# Side-chain swaps in a minibinder against a bacterial DUF433 protein

The starting design was an 89-residue, four-helix minibinder set against a bacterial DUF433 domain-containing protein.

Target: MTSTVTYPHIEKVSGEPAKLQRIPRVLVAQIVMDYLAYGWSVEEICRQHPYLKLSEAHAAMTYYFEHQQEINQEIRTEWEQAEQAKSQLLRSPFFVRIQAKGLR

Starting design: MNKSDILLEILMHLRSPYPPPRLVDELFKKLVKKVQKDGVPADYYKELAEYLKGVPDMNPYLSKEVLKVIRKYIKKLEKLAEKQEKKEQ

In silico complex, binder last:
Amino acid sequence: MTSTVTYPHIEKVSGEPAKLQRIPRVLVAQIVMDYLAYGWSVEEICRQHPYLKLSEAHAAMTYYFEHQQEINQEIRTEWEQAEQAKSQLLRSPFFVRIQAKGLR
Amino acid sequence: MNKSDILLEILMHLRSPYPPPRLVDELFKKLVKKVQKDGVPADYYKELAEYLKGVPDMNPYLSKEVLKVIRKYIKKLEKLAEKQEKKEQ
Repeated sequence: MTSTVTYPHIEKVSGEPAKLQRIPRVLVAQIVMDYLAYGWSVEEICRQHPYLKLSEAHAAMTYYFEHQQEINQEIRTEWEQAEQAKSQLLRSPFFVRIQAKGLR
Repeated sequence: MNKSDILLEILMHLRSPYPPPRLVDELFKKLVKKVQKDGVPADYYKELAEYLKGVPDMNPYLSKEVLKVIRKYIKKLEKLAEKQEKKEQ
């Protein structure tokens, strides 16, 4: 699927997660996860992430509410990737060492 | 929540492309309170501080606000290490 969906500030390319046009490393799913996980308003999201513009955070939430099934799937993917990263970190030499030092 | 769980959450945020500085600061505050209550050797503080010094090289997406939090807690941990070293002598 190669179609592109255009919203103000948002870029969606079929087969890729929805993201900000200005800062493509920031995904719509990541902004939405702040809203769902912490109950943060768009204002608080921008306070926590001062590189975001209010217009971008609002656009991400607008996109989410109009494409909930798509973004929910992208959130699931982000969650799965986070769980894999967590497992890697738990087994890392640093984390194993610091854990051992934390045991008196 | 034990100190390992708090530390893991901090490190997951610091390795992500989207870490929230206020939440990171709050988690560090909780960690410091917990490790002081539990009692940890000076090497715990030293190794964590050294690890944090390398975090900006590992994650190029850290905001100025998160970098400020990291620097704040590096200094705090170094002071705690010195204090704990004196107790261990």

Binder helices 1 and 3 lay against the target's helical stretch from A82 to G102, with binder L7, L8, L11 and M12 covering a largely hydrophobic surface. The loop after helix 1 and the start of helix 2 reached a second patch, between target R25 and L52. All structures and binding effects described here were computed by a model, not measured in experiments.

Each round was compared with the parent sequence, the best design up to that point.

## Round 1: E50D

Binder E50, in helix 3, had no lasting contact with the target. Shortening it to aspartate was predicted to be neutral. D50 kept the charge and also stayed off the interface, and the swap was not retained.

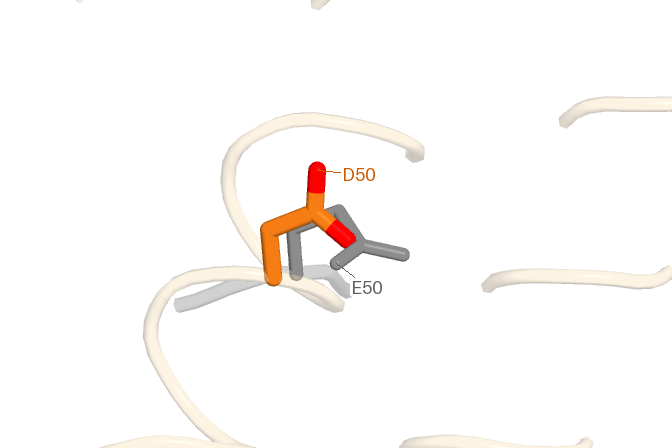
E50D is shown with the old side chain gray and the new one orange; target residues, blue in close-ups, are too distant to appear. Only one of the repeated predictions is pictured each time, with dashes for its possible hydrogen bonds; the text goes by what most predictions agree on, which may be fewer bonds.

## Round 2: Y18Q

Binder loop residue Y18 nestled among target V26, Q30, I31, H49, Y51 and L52 and hydrogen-bonded to D34. With glutamine there, predicted affinity fell. Q18 reached only target V26 and Y51, hydrogen-bonding to the latter. In this setting, that bond probably could not repay the loss of the ring's broad contact. The parent sequence stood.

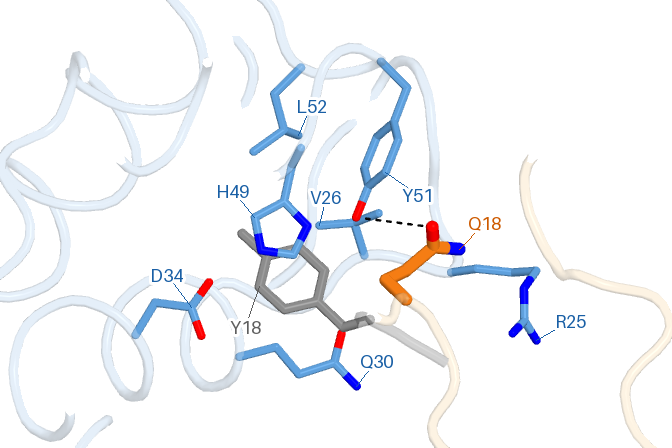
Y18Q is shown with target R25, V26, Q30, D34, H49, Y51 and L52.

## Round 3: S4N

Binder S4, early in helix 1, hydrogen-bonded to target Q99. Asparagine left computed binding about level and was not adopted. N4 touched Q99 without the bond, suggesting that the bond was worth little.

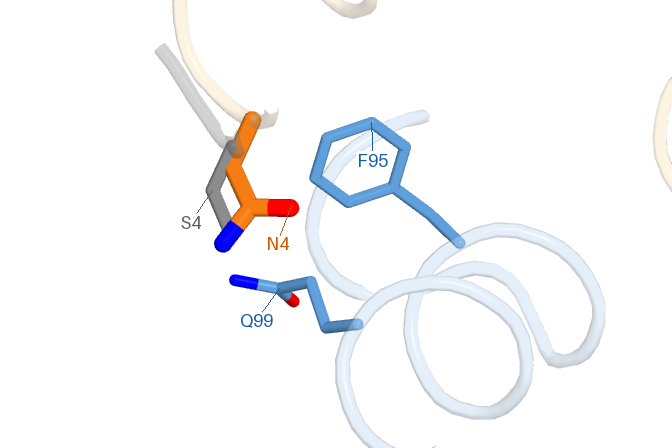
S4N is shown beside target F95 and Q99.

## Round 4: L11V

Binder L11, in helix 1, rested on target L89, F94 and F95. Valine was predicted to be neutral. V11 lost target F94, but binder L7 picked it up, perhaps compensating for the smaller hydrophobic side chain. Leucine stayed.

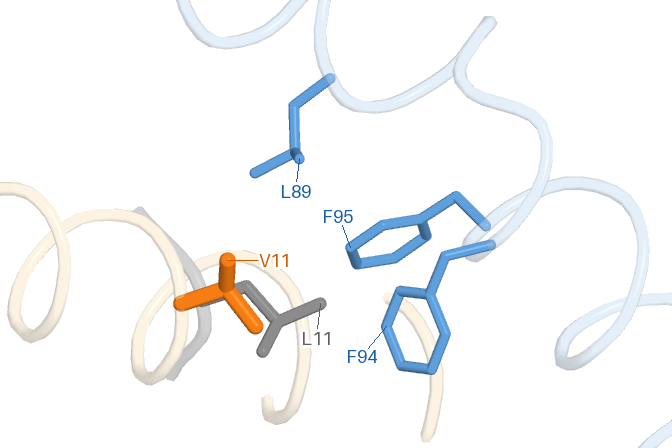
L11V is shown with target L89, F94 and F95.

## Round 5: L11R+Y18S+P41N

These swaps changed binder L11 on the hydrophobic surface, Y18 in the second patch, and loop residue P41 beside target K101. Predicted affinity fell sharply, and the set was discarded. The binder could not be placed reliably, so its contacts were unknown. A charge among nonpolar groups and the loss of the ring were plausible causes, though neither was isolated.

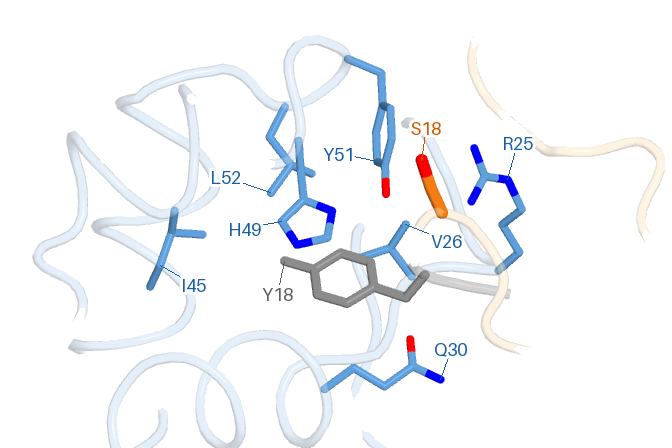
Y18S, with the variant laid onto the earlier pose, is shown near target R25, V26, Q30, I45, H49, Y51 and L52.

## Round 6: P41D

Binder P41 leaned on target K101. Aspartate was expected neither to help nor to hurt. Despite its complementary charge, D41 formed no persistent contact, so this position seemed to contribute little. Proline remained.

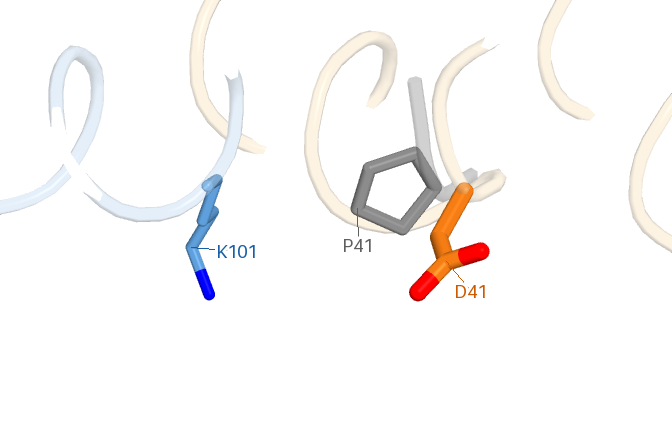
P41D is shown with target K101.

## Round 7: E47N

Binder E47, in helix 3, touched target F94 and formed salt bridges with R97 and K101. Computed binding held steady with asparagine, which was not kept. N47 merely touched K101. The bridges may have added little because water competes well for exposed charges.

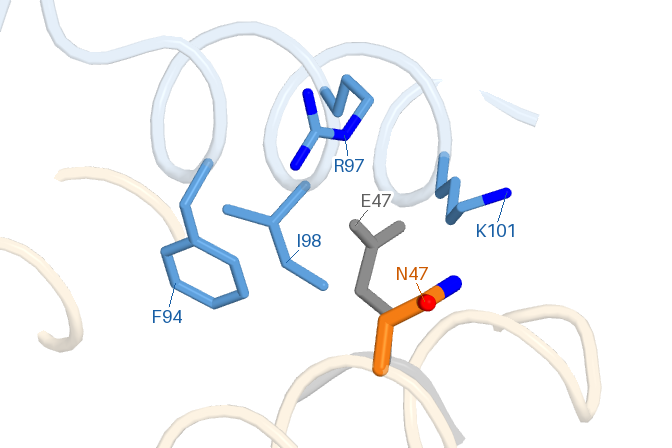
E47N is shown with target F94, R97, I98 and K101.

## Round 8: L11M+P17Q+R22Y

Binder L11 sat on the hydrophobic surface, and the backbone of loop residue P17 bonded to target R25. Binder R22, in helix 2, paired with target E44 and made a backbone hydrogen bond to Q48. The combination was predicted to be strongly deleterious and was dropped.

M11 preserved leucine's contacts, but Q17 disengaged and Y22 only rested against target Q48. Binder Y18 also lost target I31 and H49, pointing to a disturbed second patch as the likely cost.

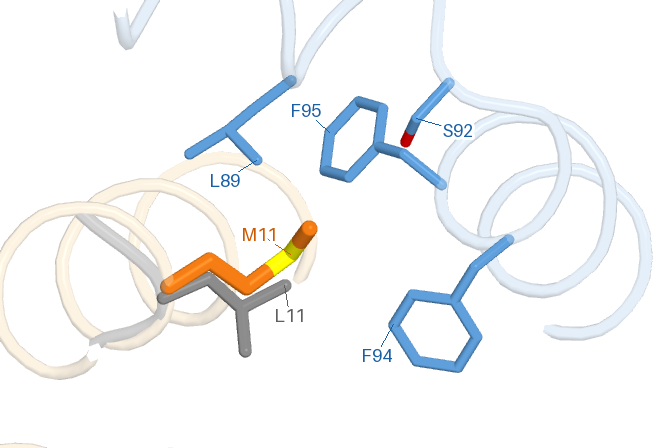
L11M, with the old binder laid onto the new pose, is shown near target L89, S92, F94 and F95.

## Round 9: H13I+Y18L+R22E

Binder H13, in helix 1, grazed target Y38, while Y18 bonded to target D34 and R22 paired with target E44. Computed binding went down after these swaps. I13 made no lasting contact, and L18 kept only target V26, H49 and Y51. E22 gained a salt bridge to target R47 but sat near the like-charged E44. Reduced packing or repulsion could have been responsible, and the parent sequence was unchanged.

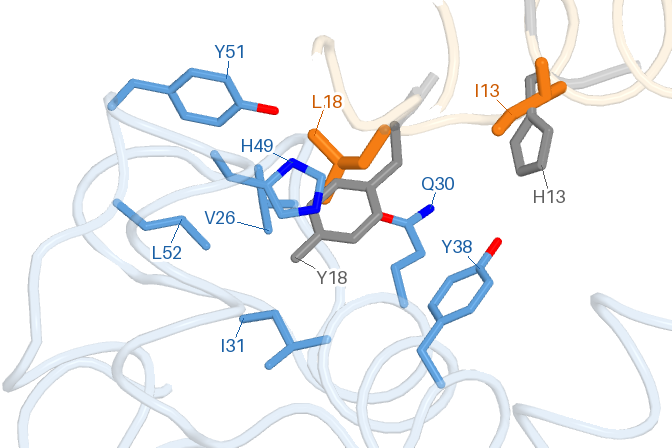
Y18L and H13I are shown with target V26, Q30, I31, Y38, H49, Y51 and L52.

## Round 10: M12Q+R15Q+Y51Q

In binder helix 1, M12 spanned target A82, A85, K86 and L89, and R15 touched L89. The binder's own Y51, in helix 3, met target F94. The three glutamines were expected to hurt and were not kept. Q15 and Q51 held their partners, but Q12 retained only target K86, suggesting that position 12 was better served by a nonpolar side chain.

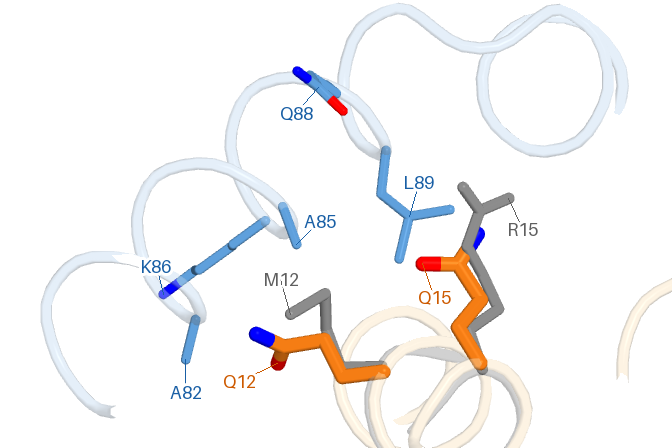
M12Q and R15Q are shown with target A82, A85, K86, Q88 and L89.

## Round 11: R22Q+L23P+D38L

In binder helix 2, R22 engaged target E44 and Q48, L23 touched target Y38, and D38 had no regular partner. Predicted affinity fell steeply with the three swaps. None of the new residues held a contact, the binder shifted, and its M12 lost target A82, A85 and L89. Proline may have distorted the start of the helix, compounding the lost salt bridge. The set was dropped.

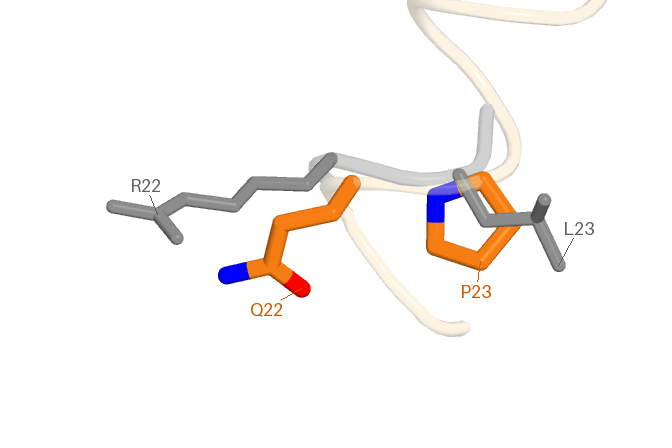
R22Q and L23P are shown with the old binder laid onto the new pose and no target residue in range.

## Round 12: D38E

Binder D38, in helix 2, lay off the interface. Glutamate was predicted to be neutral. The longer acid only brushed target R104, apparently too lightly to matter, and aspartate stayed.

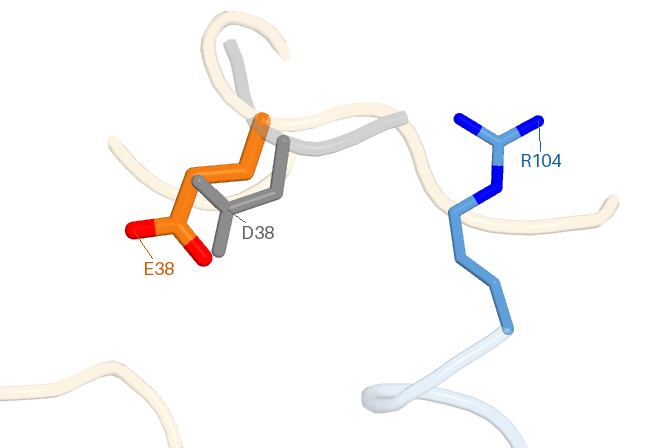
D38E is shown with target R104.

## Round 13: P19A

Binder loop residue P19 made only glancing contact with target H49. With alanine, predicted affinity rose, and this variant became the parent sequence.

A19 itself just skimmed target H49 and Y51, but neighbouring binder Y18 gained packing against target D34 and a hydrogen bond to H49. Some contacts faded, including Y18's with target L52. Removing proline's backbone constraint may have let the loop settle more favorably.

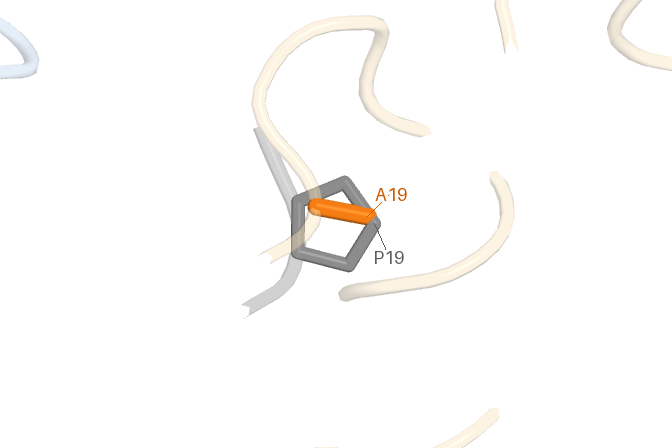
P19A is shown with no target residue near enough to draw.

## Round 14: M12L+R15K+P21V

Binder M12 covered target A82, A85, K86 and L89, while R15 now only grazed that area. Binder P21, opening helix 2, touched target P50. Together the swaps were predicted to be beneficial, and all three were carried forward.

L12 kept target A85, K86 and L89, and K15 settled against L89. V21 contacted target Q48 and P50 and formed a backbone-to-backbone hydrogen bond with Q48. Valine has the amide hydrogen that proline lacks, a plausible source of the gain, although no swap was tested alone.

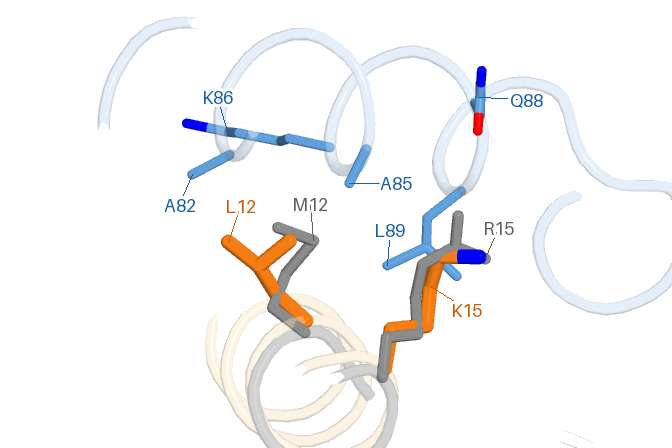
M12L and R15K are shown with target A82, A85, K86, Q88 and L89.

## Round 15: L8D+Y18F+L48P

Binder L8, in helix 1, lay against target K86, L89, L90 and F95, and Y18 bonded to target D34 and H49. Binder L48, in helix 3, brushed target F94 and I98. Computed binding went down, and the parent sequence stood.

D8 kept only target F95, F18 packed broadly but lost the hydrogen bonds, and P48 touched target I98. An acid on a hydrophobic face, a missing hydroxyl and a proline within a helix could each have contributed.

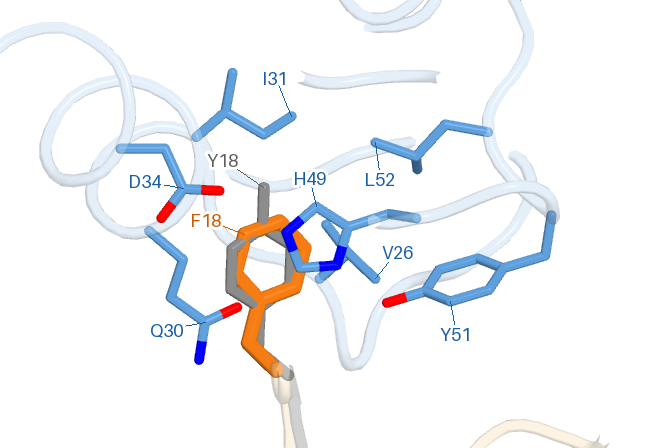
Y18F is shown with target V26, Q30, I31, D34, H49, Y51 and L52.

## Round 16: S4N+Y18T+E82K

Binder S4 touched target Q99, Y18 spread across the second patch, and E82 in helix 4 had no steady partner. The set was predicted to be neutral and was not adopted. N4 kept target Q99, K82 stayed unengaged, and T18 reached only target V26 and Q30. The contacts did not explain why losing the ring was tolerated here.

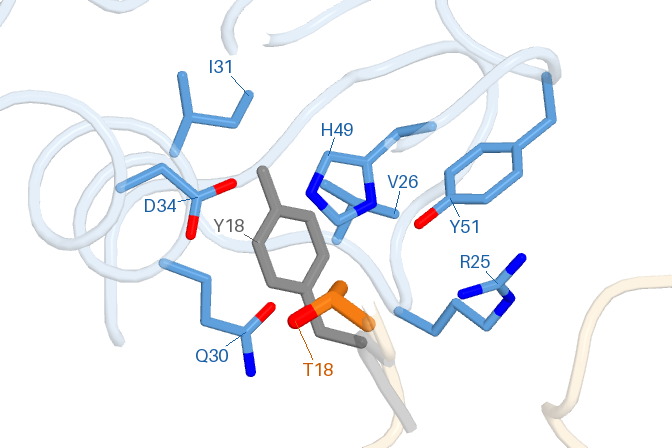
Y18T is shown with target R25, V26, Q30, I31, D34, H49 and Y51.

## Round 17: R22K

Binder R22 paired with target E44 and lay against R47 and Q48. Predicted affinity hardly moved with lysine. K22 reproduced these contacts, so either long cationic side chain seemed to suit the site. Arginine remained.

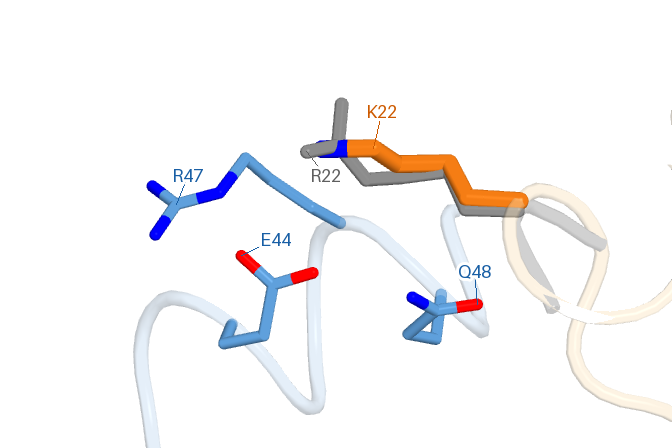
R22K is shown with target E44, R47 and Q48.

## Round 18: S4N+E50D+E65Y

Binder S4 met target Q99, E50 was unengaged, and E65 in helix 4 touched target P50. Computed binding stayed about the same after the swaps. N4 and D50 behaved like their predecessors, while Y65 added target Y51, perhaps too peripherally to help. None was kept.

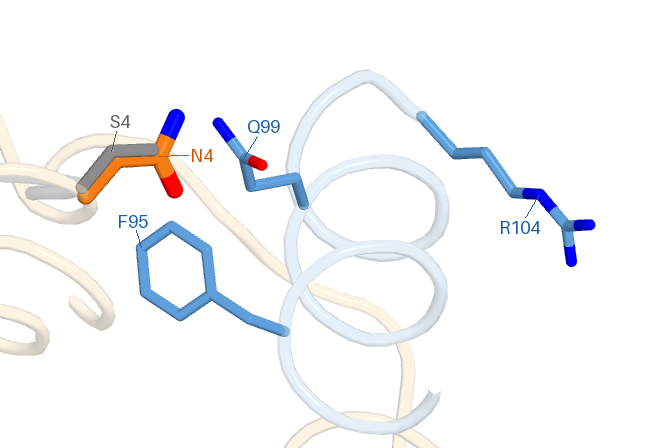
S4N is shown with target F95, Q99 and R104.

## Final design: M12L+R15K+P19A+P21V

The best design came from round 14, and its predicted binding was far better than that of the start.

Final sequence: MNKSDILLEILLHLKSPYAPVRLVDELFKKLVKKVQKDGVPADYYKELAEYLKGVPDMNPYLSKEVLKVIRKYIKKLEKLAEKQEKKEQ

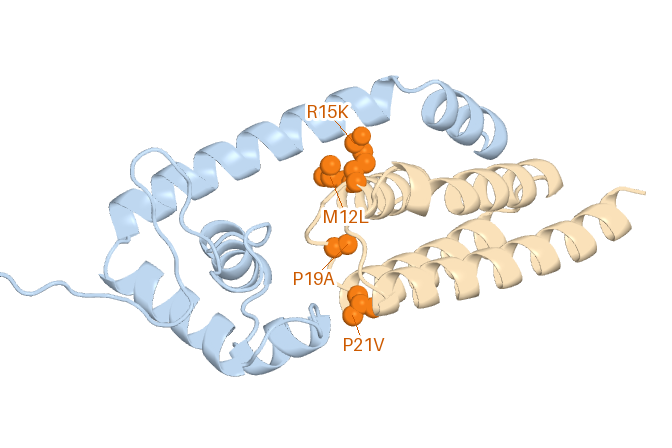
The final complex is shown with the target pale blue, the binder pale orange and the changed side chains as orange spheres.

## What this target wanted

The predictions favored a binder that held both patches. Against target L89, F94, F95 and I98, they favored hydrophobic side chains at binder positions 7, 8, 11 and 12, with valine tolerated at 11. At the second patch, the best model had binder Y18 bonding to target D34 and H49, alanine at 19, a backbone bond from V21 to target Q48, and L23 against target Y38 and W40. Either arginine or lysine at binder 22 paired with target E44. Tyrosine was the best-supported choice at 18, though one threonine-containing set was neutral.

Binder positions 4, 38, 41, 47 and 50 tolerated the single swaps tried. The predictions disfavored glutamine at 18, along with combinations that made helix 1's hydrophobic face polar, removed the positive charge at 22, or put proline at 23 or 48. Those last warnings rested on grouped swaps, so each swap's share remained uncertain.